# Mutating a nanobody against a HEAT repeat protein

The target is a HEAT repeat domain-containing protein from an unclassified Pseudanabaena, possibly just one domain of it.

Target sequence: MNYSETLLKLCILGLKGDDPVVQQSAISNLGQLANTPYADSALEIILEVANSKKVTVRVQVASALRNFEDPRVESALVKLRNDSDYRVVAATLEWLT

Starting nanobody, numbered sequentially along the chain: QVQLQESGGGLVQAGGSLRLSCAASGGTFSTKVMAWFRQAPGKAREFAAGISSNGGSTDYEDSVKGRFTISRDNAKNTMYLQMNSLKPEDTAVYYCAANPYIPGSTLDEEELYLYWGKGTQVTVSS

In silico complex, binder last:
Amino acid sequence: MNYSETLLKLCILGLKGDDPVVQQSAISNLGQLANTPYADSALEIILEVANSKKVTVRVQVASALRNFEDPRVESALVKLRNDSDYRVVAATLEWLT
Amino acid sequence: QVQLQESGGGLVQAGGSLRLSCAASGGTFSTKVMAWFRQAPGKAREFAAGISSNGGSTDYEDSVKGRFTISRDNAKNTMYLQMNSLKPEDTAVYYCAANPYIPGSTLDEEELYLYWGKGTQVTVSS
Repeated sequence: MNYSETLLKLCILGLKGDDPVVQQSAISNLGQLANTPYADSALEIILEVANSKKVTVRVQVASALRNFEDPRVESALVKLRNDSDYRVVAATLEWLT
Repeated sequence: QVQLQESGGGLVQAGGSLRLSCAASGGTFSTKVMAWFRQAPGKAREFAAGISSNGGSTDYEDSVKGRFTISRDNAKNTMYLQMNSLKPEDTAVYYCAANPYIPGSTLDEEELYLYWGKGTQVTVSS
């Protein structure tokens, strides 16, 4: 099993937990896979947590999406730009400027 | 994010058949690996059957091979489990589960499944 496959599995396990620091780190690491053969799997996992009830997770999702070039990124950013929390909206606006 | 709803469970006599369905909504179904897990009374939940996103690969727990058939219809966002020649030991709550494909993973890795249905009871009487 190579490093990137192990990393994907660890990120899923971290996201299933309840520690916001671990969850943020998992999303950041997934974002770093954008220029690898694992980019599609990483993006799918990020998008599955884009609706998290945790603001910190949604902020990190908005940040990680910047690394990907995929039509699904635009759809996700539209939703995050309309987020009820200003920190999430701000994260999407930095990407647009 | 995908939401999963099982149906088709019930009471059946040994030797009978049931077909379970798992309907998906609220996300992309066609890119997800899908599986059925089951939990018998007093036992840990265990893998029963899995299917790749395009349906080209399937896997089965040894005790159900030849009796159970997993299938999917991506146009209807639904996965199925045809259960034939049912035995009392097949009695369990059956759960539908889903996850994005991860290269190098196998279909039976329960810990990797992010989405789970609430389960449907299957009871096989002697």

All structures and outcomes here come from computer prediction, not measurement, so real binding may differ.

Design 1. Predicted binding strength for the N99R variant is higher than for the starting nanobody. Asn99, in the binder's CDR3 loop, only grazes the target's Ile12, and the arginine that replaces it makes no consistent contact with the target. The binder's Ile102 also stops packing against Ile12. The contacts don't explain the gain, though an indirect effect on the shape of the loop is possible. N99R is kept, and this design becomes the current lead.

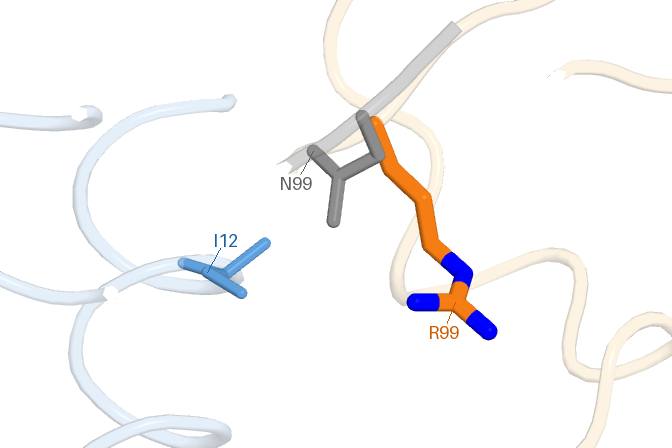
N99R beside the target's Ile12, with the old side chain in gray, the new one in orange and the target in blue. Each close-up shows one of several predicted models, with close polar atoms joined by dashes; the discussion ignores those that don't recur across predictions.

Design 2. If the binder undergoes G104L, its complex with the target is expected to form less readily. Gly104 in CDR3 brushes the target's Glu5. Leucine brushes both Glu5 and Tyr38, but packs firmly against neither. Glycine can adopt backbone angles that other residues find costly, so the loop may be giving up a useful shape for very little new contact. Gly104 stays.

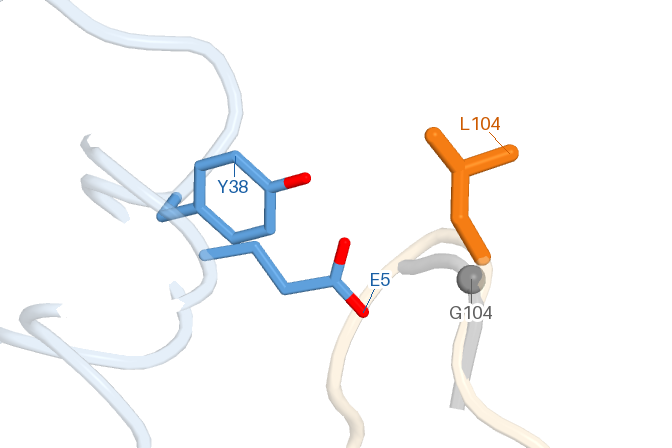
G104L with the target's Glu5 and Tyr38.

Design 3. The model says P103Y weakens the interface relative to the current lead. Pro103 in CDR3 rests against Tyr38, which sits in a loop of the target. Tyrosine packs there too, and the binder's Tyr115 picks up a hydrogen bond to the target's Glu48, so the contacts give no reason for the drop. Proline restricts the backbone, and that stiffness may matter more here than a larger ring does. The mutation is dropped.

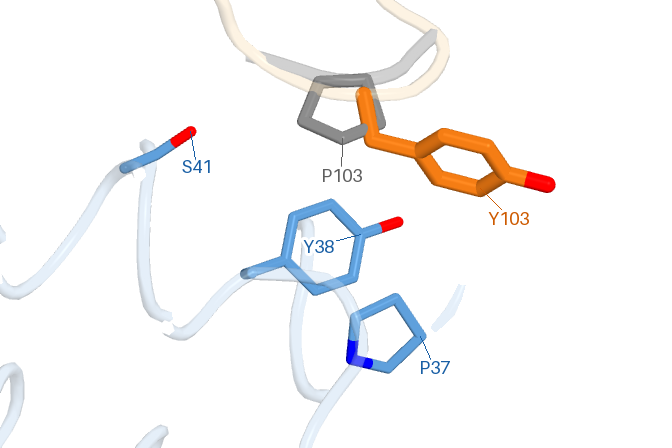
P103Y near the target's Pro37, Tyr38 and Ser41.

Design 4. Once P103F is made, the binder is predicted to grip the target more loosely than the current lead does. Phenylalanine keeps proline's contact with the target's Tyr38, while farther along CDR3, Leu114 loses its packing on the target's Lys16. Aromatic rings with and without a hydroxyl both fall short, which suggests that proline's compact shape or rigidity is what suits this spot. Pro103 stays.

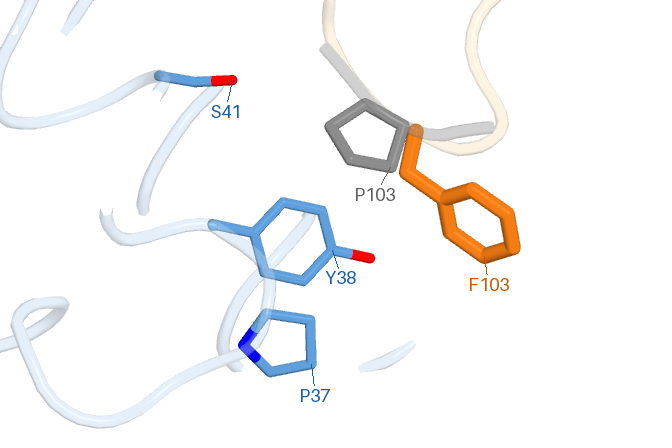
P103F near the target's Pro37, Tyr38 and Ser41.

Design 5. Computed binding strength for the K32S variant is far lower than for the current lead. Lys32, in the binder's CDR1, forms salt bridges with the target's Glu44 and Glu48 and also packs against Glu48. These glutamates lie one helical turn apart, so a single long, positive side chain can reach both. Serine is short and neutral, and with it the model cannot place the binder reliably. The lost charge pairing is the likely cause, and Lys32 is retained.

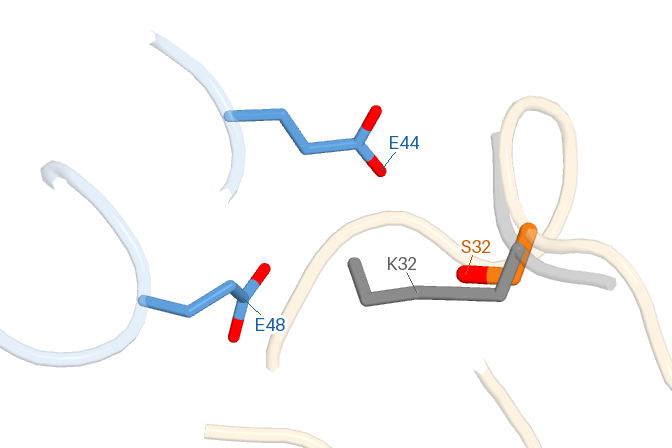
K32S with the target's Glu44 and Glu48.

Design 6. With L114R, the complex is predicted to form about as readily as it does with the current lead. Leu114 in CDR3 lies against the target's Ile12, Lys16 and Ile45, a largely greasy surface that suits leucine. Arginine keeps only the Ile12 contact. Meanwhile, the binder's Ile102 regains its packing on Ile12, and its Tyr115 hydrogen bonds to the target's Glu48. Those gains may offset the losses, but with no net benefit the lead keeps leucine.

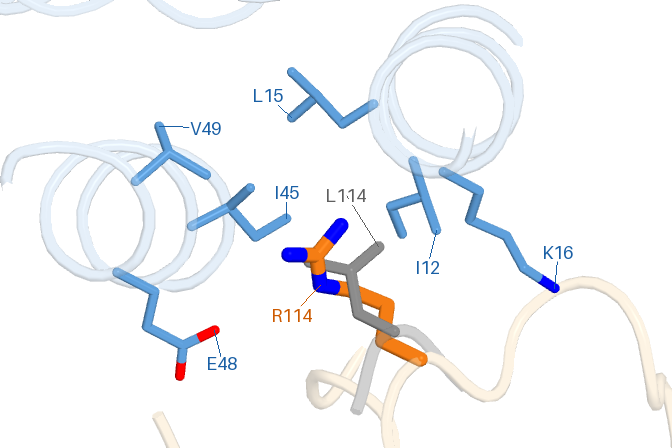
L114R among the target's Ile12, Leu15, Lys16, Ile45, Glu48 and Val49.

Design 7. According to the model, Y113E greatly weakens the interface. In the current lead, Tyr113 of CDR3 hydrogen bonds through its backbone to the target's Lys16. Glutamate has the same backbone and might seem a natural partner for a lysine, yet the variant yields no trustworthy bound structure. The tyrosine side chain may be supporting the loop conformation that presents this backbone to the target. The mutation is discarded.

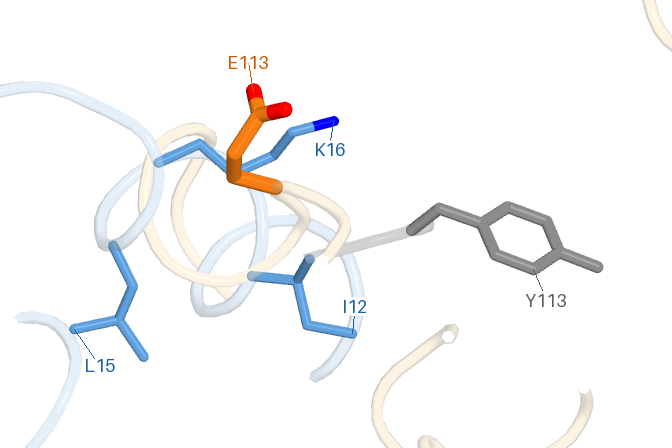
Y113E overlaid on the lead's pose, with the target's Ile12, Leu15 and Lys16.

Design 8. After Y113Q, the binder is expected to hold the target far more loosely than the current lead does. Glutamine is about the size of glutamate but uncharged, and again the model settles on no dependable arrangement, so the backbone bond to the target's Lys16 cannot be assessed. Negative charge alone therefore seems an unlikely explanation for the previous result. Both mutations remove the aromatic ring, which points to a structural role for it. Tyr113 stays.

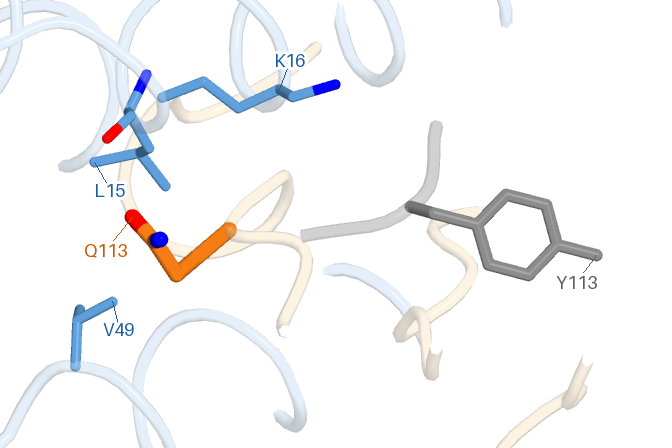
Y113Q overlaid on the lead's pose, with the target's Leu15, Lys16 and Val49.

Design 9. Predicted binding strength for the L112F variant is roughly level with the current lead. Leu112 in CDR3 packs against the target's Lys9, and the larger phenylalanine reaches Leu13 as well. The binder's Pro100 gains contact with the target's Ile12, and its Ile102 with Lys9 and Ile12. In exchange, the binder's Tyr113 loses its backbone bond to Lys16 and its Tyr115 comes off Glu48. The ring seems to redistribute contacts without improving the overall fit, and it is not adopted.

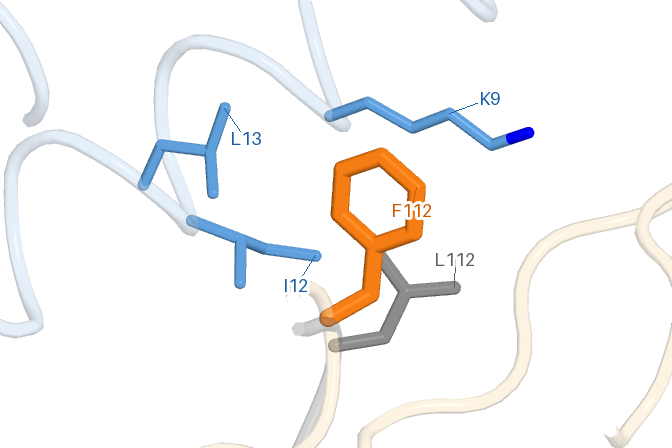
L112F with the target's Lys9, Ile12 and Leu13.

Design 10. If the binder takes on Y115E, the complex is predicted to form less readily. Tyr115, at the end of CDR3, packs against the target's Glu48. Glutamate still touches that residue, but brings one negative charge close to another. The repulsion probably outweighs the packing gained elsewhere, where the binder's Ile102 and Leu112 meet the target's Ile12 and its Leu114 meets Glu48. The current lead is unchanged.

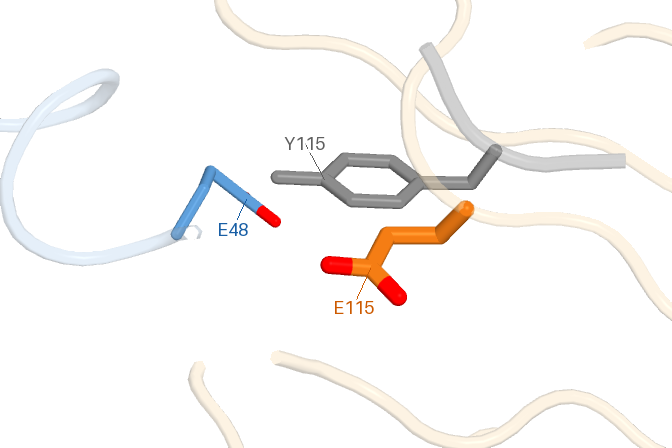
Y115E beside the target's Glu48.

Design 11. The model says Y115R leaves the interface about as strong as in the current lead. In place of tyrosine's packing, arginine makes a salt bridge with the target's Glu48 and a hydrogen bond to its backbone. The binder's Gln1 also settles against the target's Asn51, and its Leu114 against Glu48. That looks like a gain, but charged groups must shed water to pair up, and this cost may cancel the reward. Arginine is not carried forward.

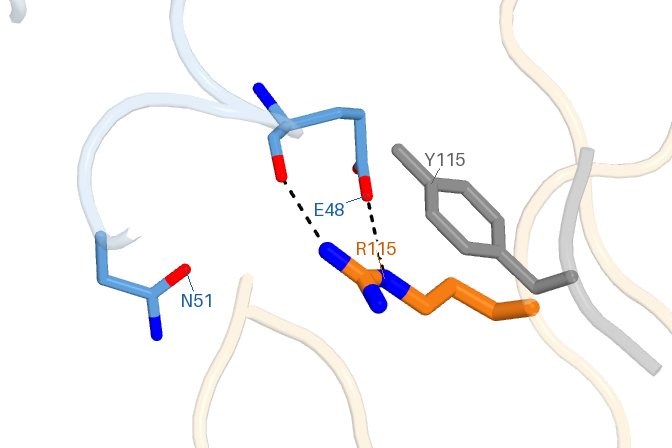
Y115R with the target's Glu48 and Asn51.

Design 12. Once Y115I is made, the binder is expected to grip the target about as tightly as the current lead does. Isoleucine packs on the target's Glu48 just as tyrosine does, and no other contacts change. Glutamate has a short hydrocarbon stretch beneath its charged tip, which can accommodate a nonpolar neighbor. An aromatic ring appears unnecessary for matching the lead, but a tie leaves tyrosine in place.

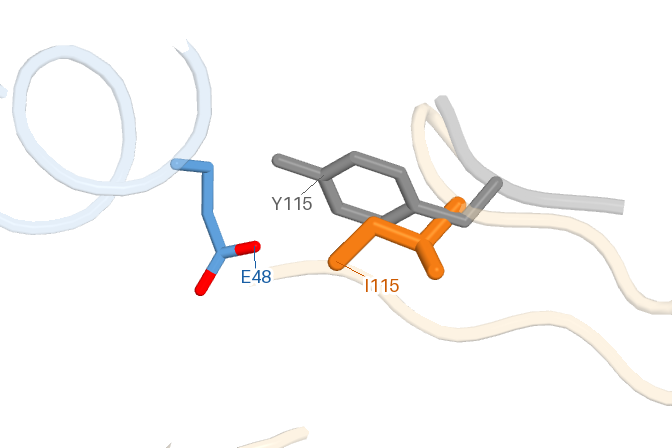
Y115I beside the target's Glu48.

Design 13. Modelled binding strength for the Y115F variant is higher than for the current lead. The mutation removes only tyrosine's hydroxyl, and the ring still packs on the target's Glu48. The new contacts arise elsewhere: the binder's Gln1 packs on Glu48, the backbone of Thr28 in CDR1 hydrogen bonds to it, and Leu114 reaches the target's Leu15. Since isoleucine merely ties, a flat ring without a polar tip may be what lets these neighbors settle in. Y115F joins N99R in the current lead.

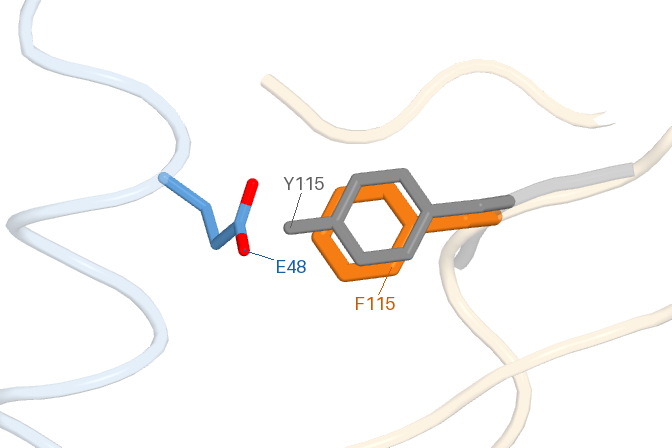
Y115F beside the target's Glu48.

Design 14. With I102R, the complex is expected to form far less readily than with the current lead. Ile102 in CDR3 nestles against the target's Leu8 and Tyr38, a hydrophobic pairing of helix and loop residues. With arginine, the model finds no convincing way to dock the binder. A long, charged side chain probably fits this patch poorly, and the target's nearby Lys9 could add repulsion. Ile102 is retained.

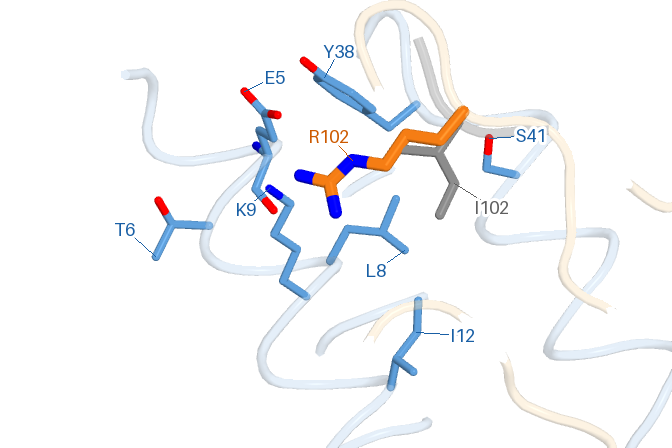
I102R overlaid on the lead's pose, with target residues including Leu8, Lys9, Ile12 and Tyr38.

Design 15. In the model, E111P leaves the strength of the interface essentially intact. Glu111 in CDR3 hydrogen bonds to the target's Lys16 through its backbone, and proline preserves that bond. This makes chemical sense, because lysine donates to a backbone carbonyl, which proline still has. The glutamate's charge seems to contribute little, but proline brings no advantage either, so the lead keeps Glu111.

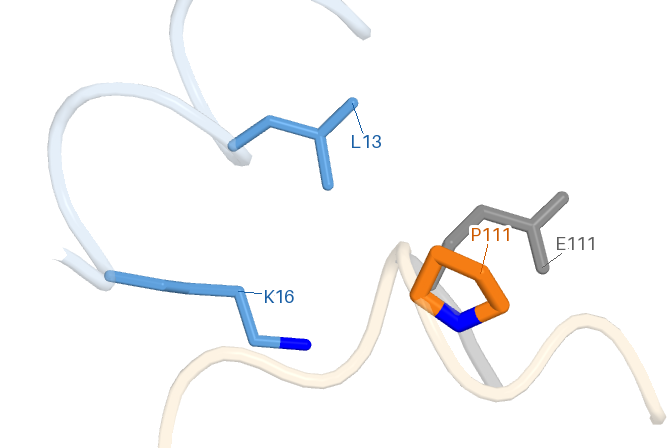
E111P with the target's Leu13 and Lys16.

Design 16. Once K32Y is made, the binder is predicted to grip the target much more loosely than the current lead does. Tyrosine offers bulk and a hydroxyl, but it cannot reproduce the salt bridges from CDR1's Lys32 to the target's Glu44 and Glu48. As with serine, no reliable complex emerges. A small and a large neutral residue fare alike, which strengthens the inference that positive charge is needed here. Lys32 stays.

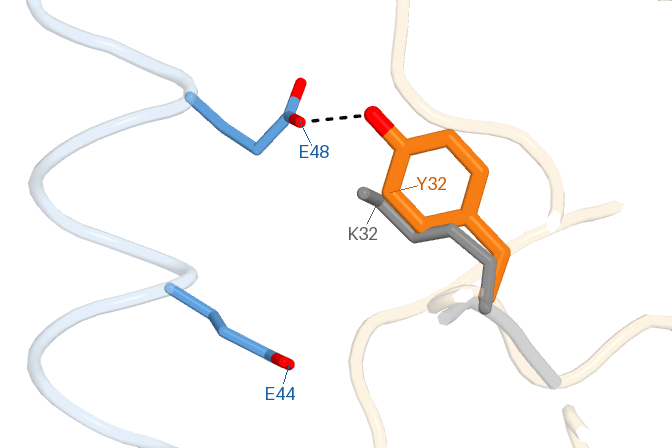
K32Y with the target's Glu44 and Glu48.

Design 17. Predicted binding strength for the L112H variant is lower than for the current lead. Histidine packs against the target's Lys9 as leucine does, so the contacts alone don't account for the decline. Phenylalanine is tolerated at this CDR3 position, making polarity a more plausible cause than ring size. The hydrocarbon stem of Lys9 may simply prefer a greasy partner. The mutation is dropped.

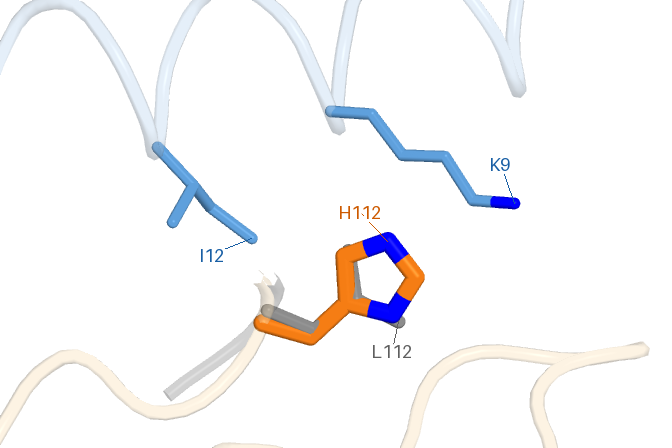
L112H with the target's Lys9 and Ile12.

Design 18. If the binder undergoes P100V, the complex is predicted to form more readily than with the current lead. Pro100 in CDR3 packs on the target's Glu44 and Ile45. Valine keeps both contacts and extends to Ser41, a turn earlier on the same helix. Its branched, nonpolar side chain may cover this surface more fully, and releasing proline's backbone constraint could also help. P100V is kept.

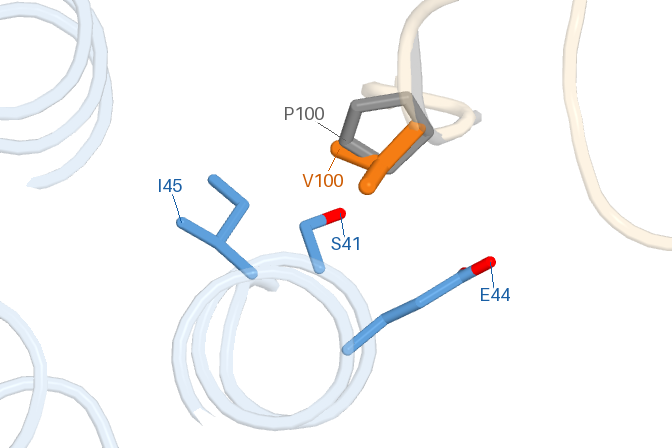
P100V against the target's Ser41, Glu44 and Ile45.

The best design overall combines N99R, P100V and Y115F. It is predicted to bind far better than the starting nanobody, and the model is confident in its interface.

Final sequence: QVQLQESGGGLVQAGGSLRLSCAASGGTFSTKVMAWFRQAPGKAREFAAGISSNGGSTDYEDSVKGRFTISRDNAKNTMYLQMNSLKPEDTAVYYCAARVYIPGSTLDEEELYLFWGKGTQVTVSS

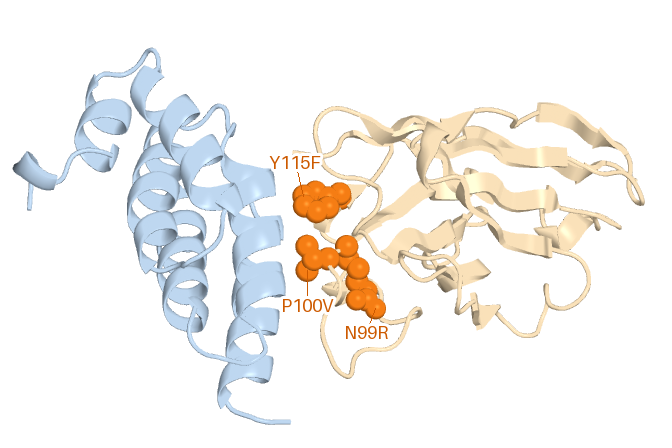
The final complex, with the target in pale blue, the binder in pale orange and the side chains that differ from the start as orange spheres.

So what does this target want from a binder? The predictions favor a positive side chain at binder position 32, where lysine bridges the target's Glu44 and Glu48. Glu48 is a hub, also meeting the binder's Phe115 and the backbones of Gln1, Val2 and Thr28, while the binder's Thr31 hydrogen bonds to Glu44. At position 115, phenylalanine does best, and tyrosine, isoleucine and arginine perform about equally.

Along CDR3, the predictions mostly favor nonpolar packing: Val100 on the target's Ser41, Glu44 and Ile45, Ile102 on Leu8 and Tyr38, Pro103 on Tyr38, and leucine or phenylalanine at 112 on Lys9. Leu114 covers the target's Leu15 and Lys16, although arginine is tolerated in its place. Polar contacts complete the interface, with the binder's Glu109 pairing with Lys9, the backbone of Tyr101 bonding to Ser41, and the backbones of Glu110, Glu111 and Tyr113 bonding to Lys16. Tyr113, Gly104 and Arg99 are all favored, perhaps because they shape the loop.

The changes the model most disfavors are a neutral residue at binder position 32, arginine at 102, and glutamate or glutamine at 113. It also argues against aromatics at 103, leucine at 104, histidine at 112 and a negative charge at 115, next to the target's Glu48.